# Reading an antibody interface with ThiS, mutation by mutation

The surface this antibody covers on ThiS, a thiamine biosynthesis protein from Gammaproteobacteria, is mostly loop. It includes a pair of adjacent prolines, a hydrophobic patch leading into a glutamine-bearing helix, and a tail carrying a tyrosine. The binder is an Fv, with residues numbered sequentially along each chain.

Target: MKLIINSQEFETPTAQLAATLQAFGATPPFAVAVNGDFVAQQDYESTELNPGDCIDIVSPIYGG

Starting design: VH: QVQLVQSGAEVKKPGSSVKVSCKASGYTFDNDFIEWVRQAPGQGLEWMGIILAKYNFADYNQRFKGRVTITADESTSTAYMELSSLRSEDTAVYYCARYARSGGELEVLWGQGTLVTVSS VL: DIVMTQTPLSLSVTPGQPASISCRSSQSLLWAKGRNMLHWYLQKPGQSPQLLIYEASNRASGVPDRFSGSGSGTDFTLKISRVEAEDVGVYYCMQTLLIPNTFGQGTKLEIK

In silico complex, binder last:
């Protein structure tokens, strides 16, 4: 299925959020929003995705 | 210099609440993650929760869920941890810490700690 | 919860001698791209914890090269090649793979 992750197309064979995050490979710590709604980490394995879902993965930013 | 400055020590009675602040200085909040960790006297470290400060989105250690609330105020670059229904075993030093990555390198900055004493 | 088990819980070391601390997790800490979400902290007497090693083997900025970390999966080691007086304190391993993040029990290092 086709997803939008951080504004880019991403193809995944699974509807499961947890597996998609592992395949994408974001480095912890991060937070995840699915269609604008943040998901607690304990819910990653129980969260199912639909084609075209928008996923925002937010990581710490260190700036000067 | 980037610093985390925590509020001062508190003495509380059982059943009350405490709210500890953690103010960032020397940088502007963005996608900062602030975690809270406590340490009972003579004991090890216990992770309480983490917040993505910009969006006020927190995630918690389940053993504290229902008693702990972690919030942030982006306009003042301050995170807060409130622990309710205090018990004597909640006597501890409470730390905030900031996670950041720069060029792939992990940096973790800790606040100075806030002693909370719960006694009758 | 991921249980982190440190051994030994206490070390007494003659200055200039090596020290080694083991940390074992109840499940693998291996994440994507070969990263192990295991970190080492030192808490000196009266101070906040400070990061020594992140992701099993990377020294944090400003940490002397006498500190090194190794291991993968469930078994990790912190080594100090030559212990100095400033190294006294309590060493903790910490995992950040799963919430709740968890620490080992700590290893107290003293100079004898």
């Amino acid at each position: 299925m086709k997803l939008i992750i951080n504004s880019q197309e991403f193809e995944t064979p699974t509807a499961q959020l947890a597996a998609t995050l592992q395949a994408f490979g974001a480095t912890p710590p991060f937070a995840v929003a699915v269609n604008g709604d943040f998901v607690a980490q304990q819910d990653y394995e129980s969260t199912e995705l639909n084609p075209g879902d928008c996923i925002d993965i937010v990581s710490p930013i260190y700036g000067g | 210099q980037v610093q985390l400055v925590q509020s001062g020590a508190e003495v509380k009675k059982p059943g009350s609440s405490v709210k500890v602040s953690c103010k960032a200085s020397g940088y502007t909040f963005d996608n900062d993650f602030i975690e809270w960790v406590r340490q009972a006297p003579g004991q090890g470290l216990e992770w309480m929760g983490i917040i993505l400060a910009k969006y006020n989105f927190a995630d918690y250690n389940q053993r504290f869920k229902g008693r702990v609330t972690i919030t942030a105020d982006e306009s003042t670059s301050t995170a807060y941890m409130e622990l309710s229904s205090l018990r004597s075993e909640d006597t501890a030093v409470y730390y905030c810490a900031r996670y950041a990555r720069s060029g792939g390198e992990l940096e973790v900055l800790w606040g100075q700690g806030t002693l909370v004493t719960v006694s009758s | 919860d991921i249980v982190m088990t440190q051994t030994p819980l206490s070390l007494s070391v003659t200055p200039g001698q090596p020290a080694s601390i083991s940390c074992r997790s109840s499940q693998s800490l291996l994440w994507a791209k070969g990263r192990n979400m295991l970190h080492w902290y030192l808490q000196k007497p009266g101070q906040s914890p400070q990061l020594l090693i992140y992701e099993a083997s990377n020294r944090a900025s400003g940490v002397p090269d006498r500190f090194s970390g190794s291991g993968s999966g469930t078994d990790f080691t912190l080594k100090i090649s030559r212990v100095e007086a400033e190294d006294v304190g309590v060493y903790y391993c910490m995992q950040t793979l799963l919430i709740p993040n968890t620490f080992g029990q700590g290893t107290k290092l003293e100079i004898k």

At the outset, the heavy chain covers target Phe38, Val58 and the tail around Tyr62, while the light chain meets the target near Pro28 and Gln41. Each mutant is compared with the parent sequence, meaning the best design so far. All structures and binding effects here are computed estimates that experiments would have to confirm.

## Heavy S102Y

Does heavy S102Y impair binding to ThiS?

Prediction: No, it improves binding. Serine at this CDR-H3 position already rests against target Tyr62, but tyrosine plausibly offers that ring a broader surface. Heavy Asp30 now meets target Tyr62 too, heavy Asp32 hydrogen-bonds to it, and heavy Arg101 reaches target Ile61. This mutant becomes the parent sequence.

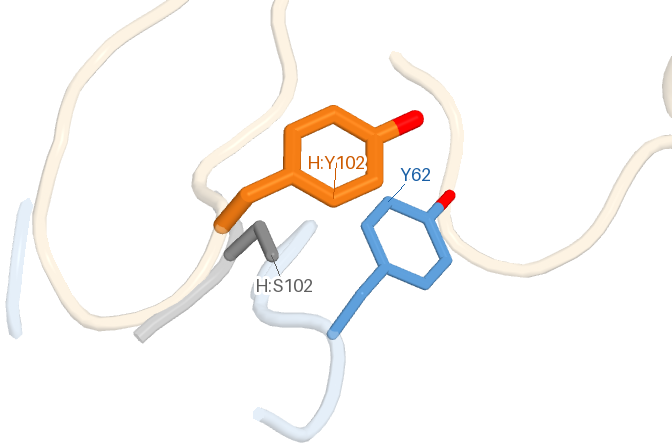
Heavy S102Y beside target Tyr62, with the old side chain gray, the new one orange and the target blue. The close-ups each come from a single predicted structure, whose polar contacts are dashed; some don't hold up in repeat predictions, and the text doesn't count them.

## Heavy D32E + heavy Y99R

Does heavy D32E + heavy Y99R favour or disfavour binding?

Prediction: It strongly disfavours binding. In the parent sequence, heavy Asp32 hydrogen-bonds to target Tyr62 and heavy Tyr99 lies against target Pro29. The mutant cannot be placed reliably, so its contacts are unknown. Lengthening the acid or trading a ring for a charge could each be responsible.

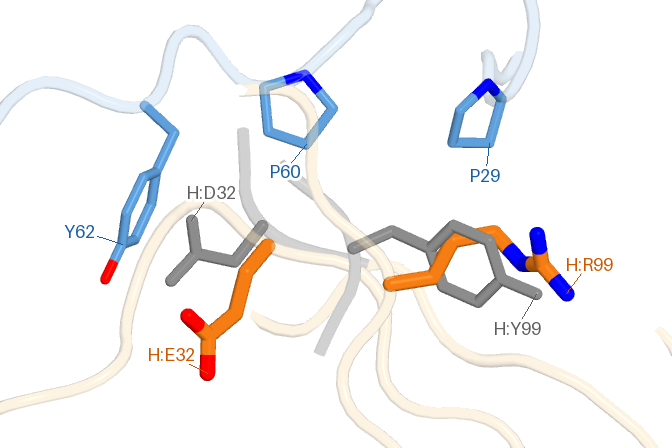
Heavy D32E + heavy Y99R with target Pro29, Pro60 and Tyr62.

## Heavy Y102V

Imagine changing the parent sequence only by heavy Y102V. How would affinity compare?

Prediction: Affinity is lower. Tyrosine sits against target Tyr62, whereas valine only grazes it. Reach and shape seem to matter more here than hydrophobicity alone.

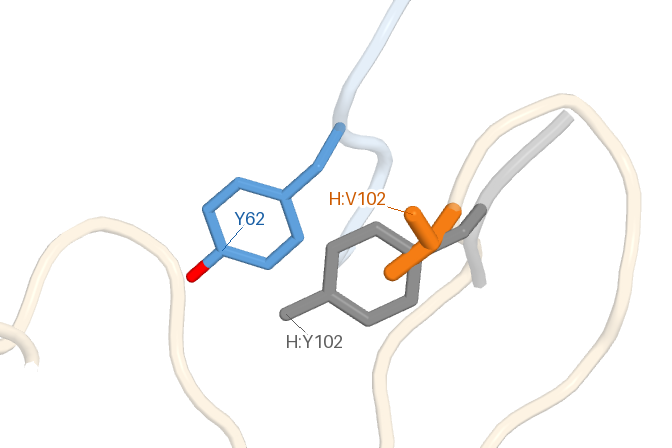
Heavy Y102V beside target Tyr62.

## Heavy V108Q + light N101Y

Briefly, what does heavy V108Q + light N101Y do to binding?

Prediction: It impairs it. Neither valine nor glutamine at heavy 108 keeps in contact with ThiS, while light 101 goes from no lasting contact to brushing target Gln41. These contacts do not explain the decline or assign it to either mutation.

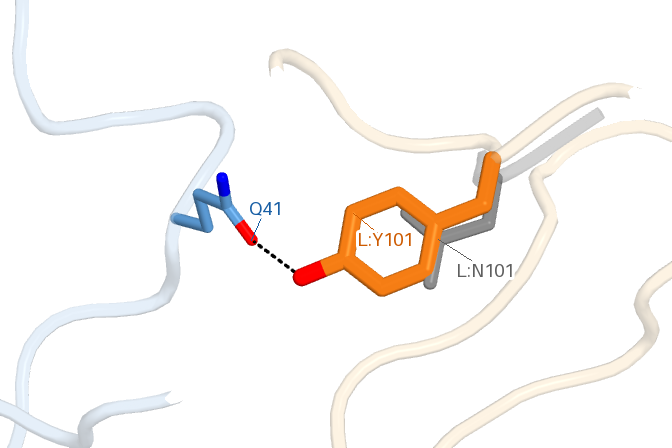
Light N101Y with target Gln41.

## Light L97I

Would light L97I hurt the antibody's grip?

Prediction: No, binding should hold about steady. Leucine's backbone hydrogen bond to target Gln41 gives way to a faint contact, while heavy Tyr55 picks up target Val58, perhaps in compensation. The parent sequence keeps leucine.

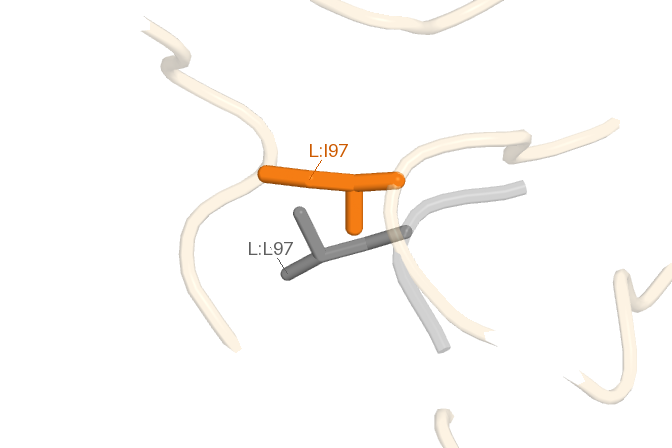
Light L97I, with no target residue near enough to be drawn.

## Light M37W

What is the expected effect of light M37W?

Prediction: It should diminish binding. Methionine in this CDR-L1 position contacts target Pro28. Tryptophan adds target Thr27, and heavy Phe57 gains target Ala31, but light Trp31 loses target Phe30. The rigid, bulky ring may unsettle its neighbour where flexible methionine does not.

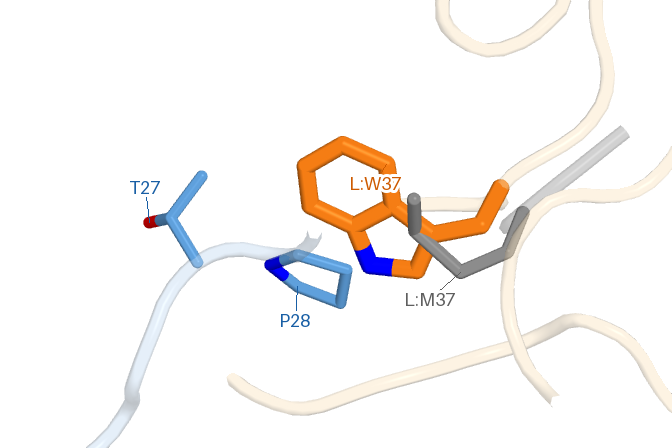
Light M37W beside target Thr27 and Pro28.

## Heavy F33N

Does heavy F33N impair binding?

Prediction: Yes, severely. This CDR-H1 phenylalanine spans target Pro29, Phe30, Ala31 and Pro60. With asparagine, no dependable binding arrangement emerges. A small polar amide probably cannot replace a ring bridging nonpolar stretches of ThiS.

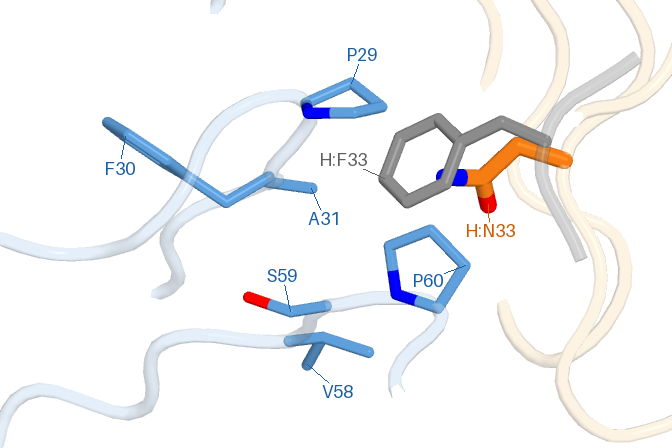
Heavy F33N laid onto the parent sequence's pose, with target Pro29, Phe30, Ala31, Val58, Ser59 and Pro60.

## Heavy F57V

Is binding favoured or disfavoured by heavy F57V?

Prediction: It is disfavoured. The CDR-H2 phenylalanine covers target Phe38 and Val39, and valine retains only the former. Although heavy Asp59 gains packing against target Gln41, the shorter side chain likely leaves this hydrophobic patch less well covered.

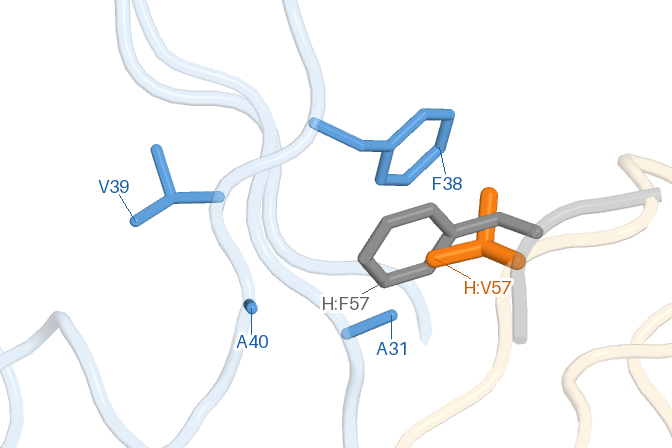
Heavy F57V with target Ala31, Phe38, Val39 and Ala40.

## Heavy Y99F

Suppose the only difference is heavy Y99F. How does affinity compare?

Prediction: It falls below that of the parent sequence. Both rings lie on target Pro29, and the mutant even adds contacts from heavy Phe57 to target Ala31 and light Ile99 to target Gln41. The hydroxyl appears to matter, though the contacts do not show why.

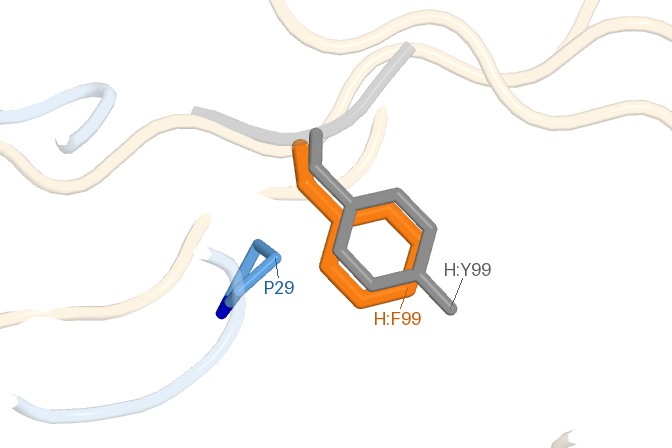
Heavy Y99F against target Pro29.

## Heavy N31W + light R35S

In brief, how does heavy N31W + light R35S affect binding?

Prediction: It weakens it. Tryptophan keeps asparagine's contact with target Val58, but serine gives up arginine's hold on target Thr27, and heavy Asp30 slips off target Tyr62. Added bulk in CDR-H1, lost reach in CDR-L1, or both could be the cause.

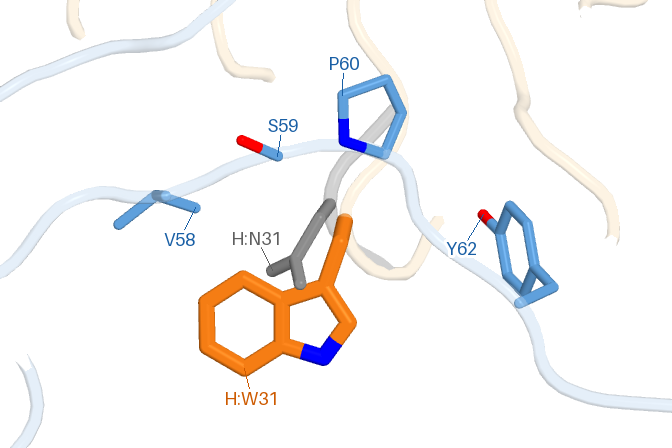
Heavy N31W with target Val58, Ser59, Pro60 and Tyr62.

## Light A32I

Would light A32I loosen the hold on ThiS?

Prediction: Yes, it would weaken binding. Isoleucine extends alanine's contact with target Gln22 to Gly25. Despite other gains at target Ala31 and Gln41, light Trp31 loses target Leu21 and Phe30, and heavy Asp30 loses target Tyr62. As with light M37W, extra bulk may disturb light Trp31.

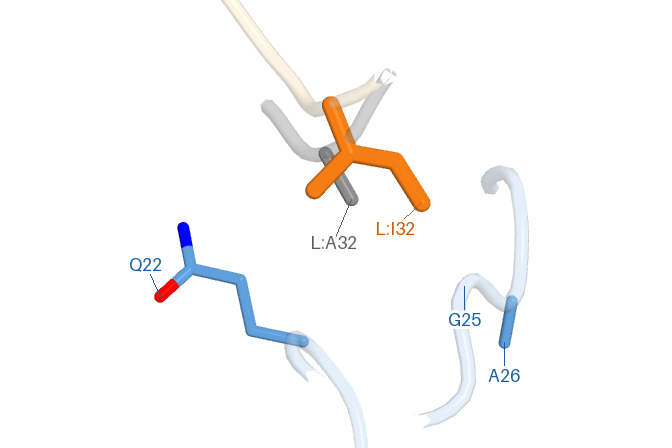
Light A32I with target Gln22, Gly25 and Ala26.

## Light T96N

What effect should we expect from light T96N?

Prediction: It should enhance binding. Threonine in this CDR-L3 position has no persistent contact, while asparagine skims target Pro28 and Pro29. Light Met37 also gains target Thr27, and light Ile99 forms a backbone hydrogen bond to target Gln41, so the benefit may be indirect. The mutation is carried forward.

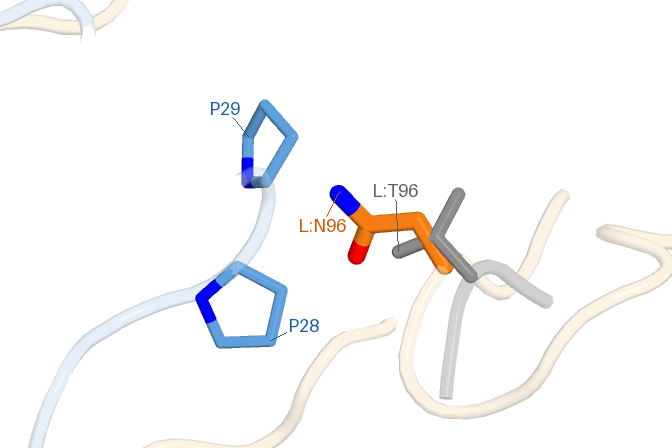
Light T96N near target Pro28 and Pro29.

## Heavy D32M + light N101Y

Does heavy D32M + light N101Y impair binding?

Prediction: No, it improves binding greatly. Methionine gives up aspartate's side-chain hydrogen bond to target Tyr62 but keeps the backbone one. That tyrosine gains a backbone hydrogen bond from heavy Asp30 and packing from heavy Asn31. Light 101, previously without a stable contact, now brushes target Pro29, which heavy Ile50 also reaches.

Light N101Y appeared in an earlier unfavourable pair, but with a different partner and parent sequence, so neither mutation can take sole credit. Both enter the parent sequence.

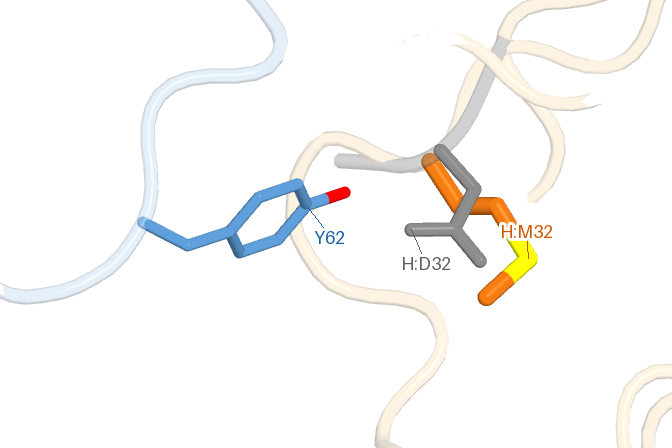
Heavy D32M beside target Tyr62.

## Heavy D30R + light L97V

Would you say heavy D30R + light L97V favours or disfavours binding?

Prediction: It disfavours binding sharply. Arginine keeps aspartate's backbone hydrogen bond to target Tyr62, but heavy Asn31 loses its packing there and heavy Met32 its bond. Valine trades leucine's backbone bond to target Gln41 for a glancing touch, and heavy Phe57 leaves target Ala31. Since light L97I was tolerated, suspicion leans toward heavy D30R, though this pair cannot settle it.

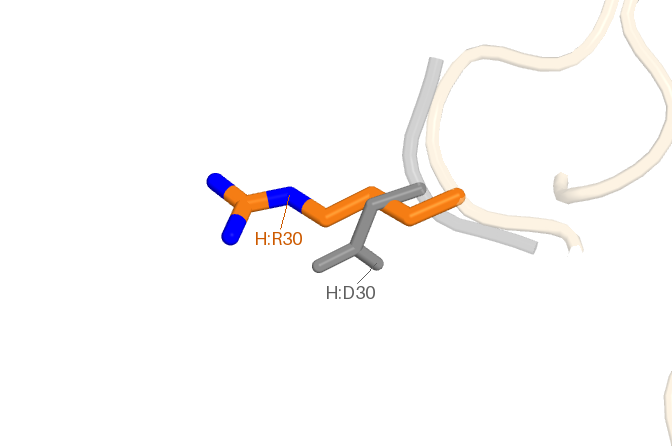
Heavy D30R, with no target residue close enough to appear.

## Heavy L52D + heavy A100T

Picture the parent sequence with heavy L52D + heavy A100T. Where would its affinity lie?

Prediction: Far lower. Leucine nestles among target Ala31, Phe38 and Val58, which aspartate hardly reaches, although heavy Tyr55 gains the valine. Threonine, like alanine, contacts target Tyr62, but heavy Asp30 and Asn31 let go of it. A charge on a hydrophobic patch is a likely cost, as is crowding at the tail, and the two cannot be separated.

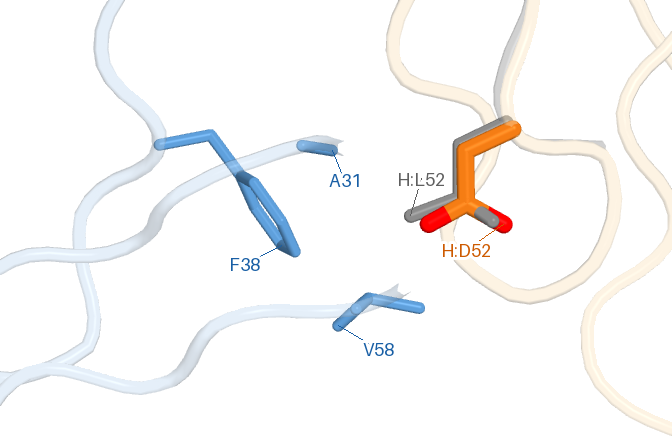
Heavy L52D with target Ala31, Phe38 and Val58.

## Heavy D30I

What about heavy D30I and binding?

Prediction: It impairs it greatly. Aspartate's backbone hydrogen bond to target Tyr62 dwindles to a slight contact, and heavy Asn31 stops packing there. Because the lost bond belongs to the backbone, aspartate may act by supporting the shape of CDR-H1, which would also fit the mutant containing heavy D30R.

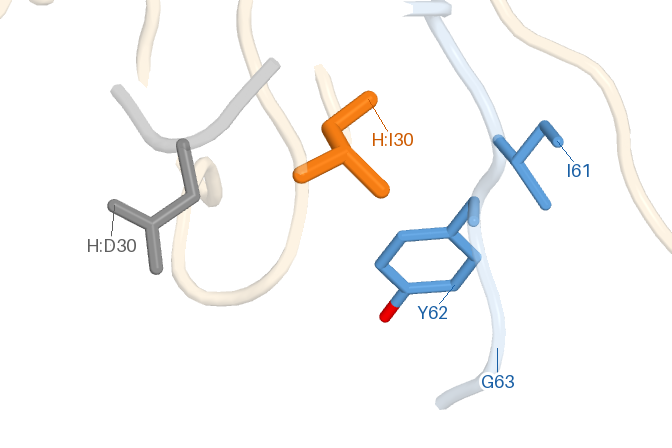
Heavy D30I with target Ile61, Tyr62 and Gly63.

## Heavy Y102H

Would heavy Y102H hurt the grip on the target?

Prediction: Yes, it would weaken binding. Histidine still meets target Tyr62, but heavy Asp30 and Asn31 lose their hold on that residue. Tyrosine's larger ring may organise this site better than serine, valine or histidine can.

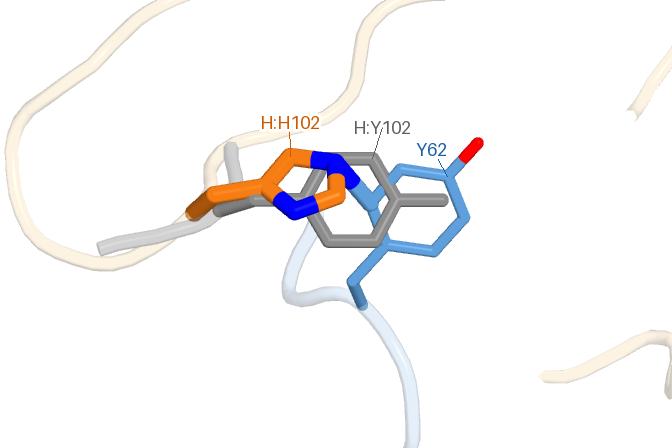
Heavy Y102H beside target Tyr62.

## Heavy R101Y

What is heavy R101Y expected to do to binding?

Prediction: Essentially nothing. Both residues contact target Ile61 and form backbone-to-backbone hydrogen bonds with target Pro60 and Tyr62, which probably explains the tolerance. The new ring reaches target Thr27 and light Tyr101 settles on target Pro29, while heavy Tyr99, light Ala32 and light Met37 lose some packing. Arginine stays.

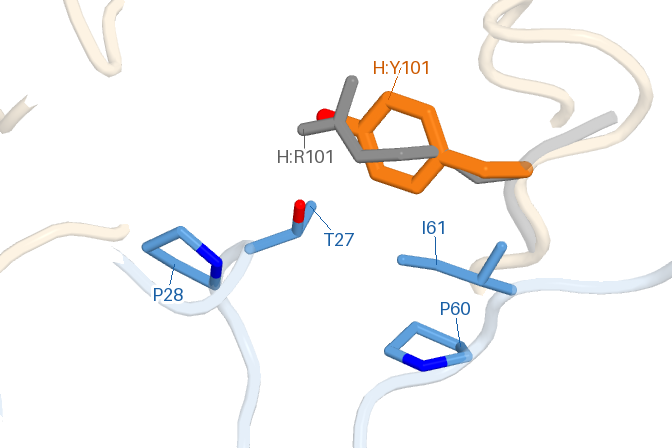
Heavy R101Y with target Thr27, Pro28, Pro60 and Ile61.

## What does ThiS want from a binder?

The best design carries heavy D32M + heavy S102Y + light T96N + light N101Y. It is predicted to bind far better than the starting design, and its interface is modelled with confidence.

Final design: VH: QVQLVQSGAEVKKPGSSVKVSCKASGYTFDNMFIEWVRQAPGQGLEWMGIILAKYNFADYNQRFKGRVTITADESTSTAYMELSSLRSEDTAVYYCARYARYGGELEVLWGQGTLVTVSS VL: DIVMTQTPLSLSVTPGQPASISCRSSQSLLWAKGRNMLHWYLQKPGQSPQLLIYEASNRASGVPDRFSGSGSGTDFTLKISRVEAEDVGVYYCMQNLLIPYTFGQGTKLEIK

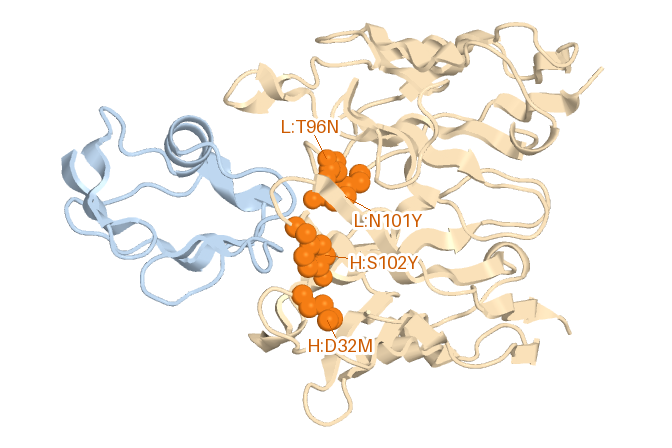
The final complex, with ThiS pale blue, the antibody pale orange and side chains that differ from the start as orange spheres.

The predictions favour enclosing target Tyr62 between backbone hydrogen bonds from heavy 30 to 32 and a tyrosine at heavy 102. Aspartate is preferred at heavy 30, even though it bonds through its backbone. Methionine at heavy 32 is supported only together with tyrosine at light 101.

Across the nonpolar face, they favour phenylalanine at heavy 33 and 57, and tyrosine, hydroxyl included, at heavy 99. Leucine at heavy 52 and alanine at heavy 100 look worth keeping, though they were changed only as a pair. On the light chain, they favour asparagine at 96, with small Ala32 and flexible Met37 leaving Trp31 seated on ThiS. Heavy 101 tolerates tyrosine, and light 97 isoleucine.

They argue against shrinking the central aromatics, crowding CDR-L1 and, less certainly, placing charge against the hydrophobic patch. A new contact seldom pays in these models if it loosens light Trp31 or the loop around target Tyr62.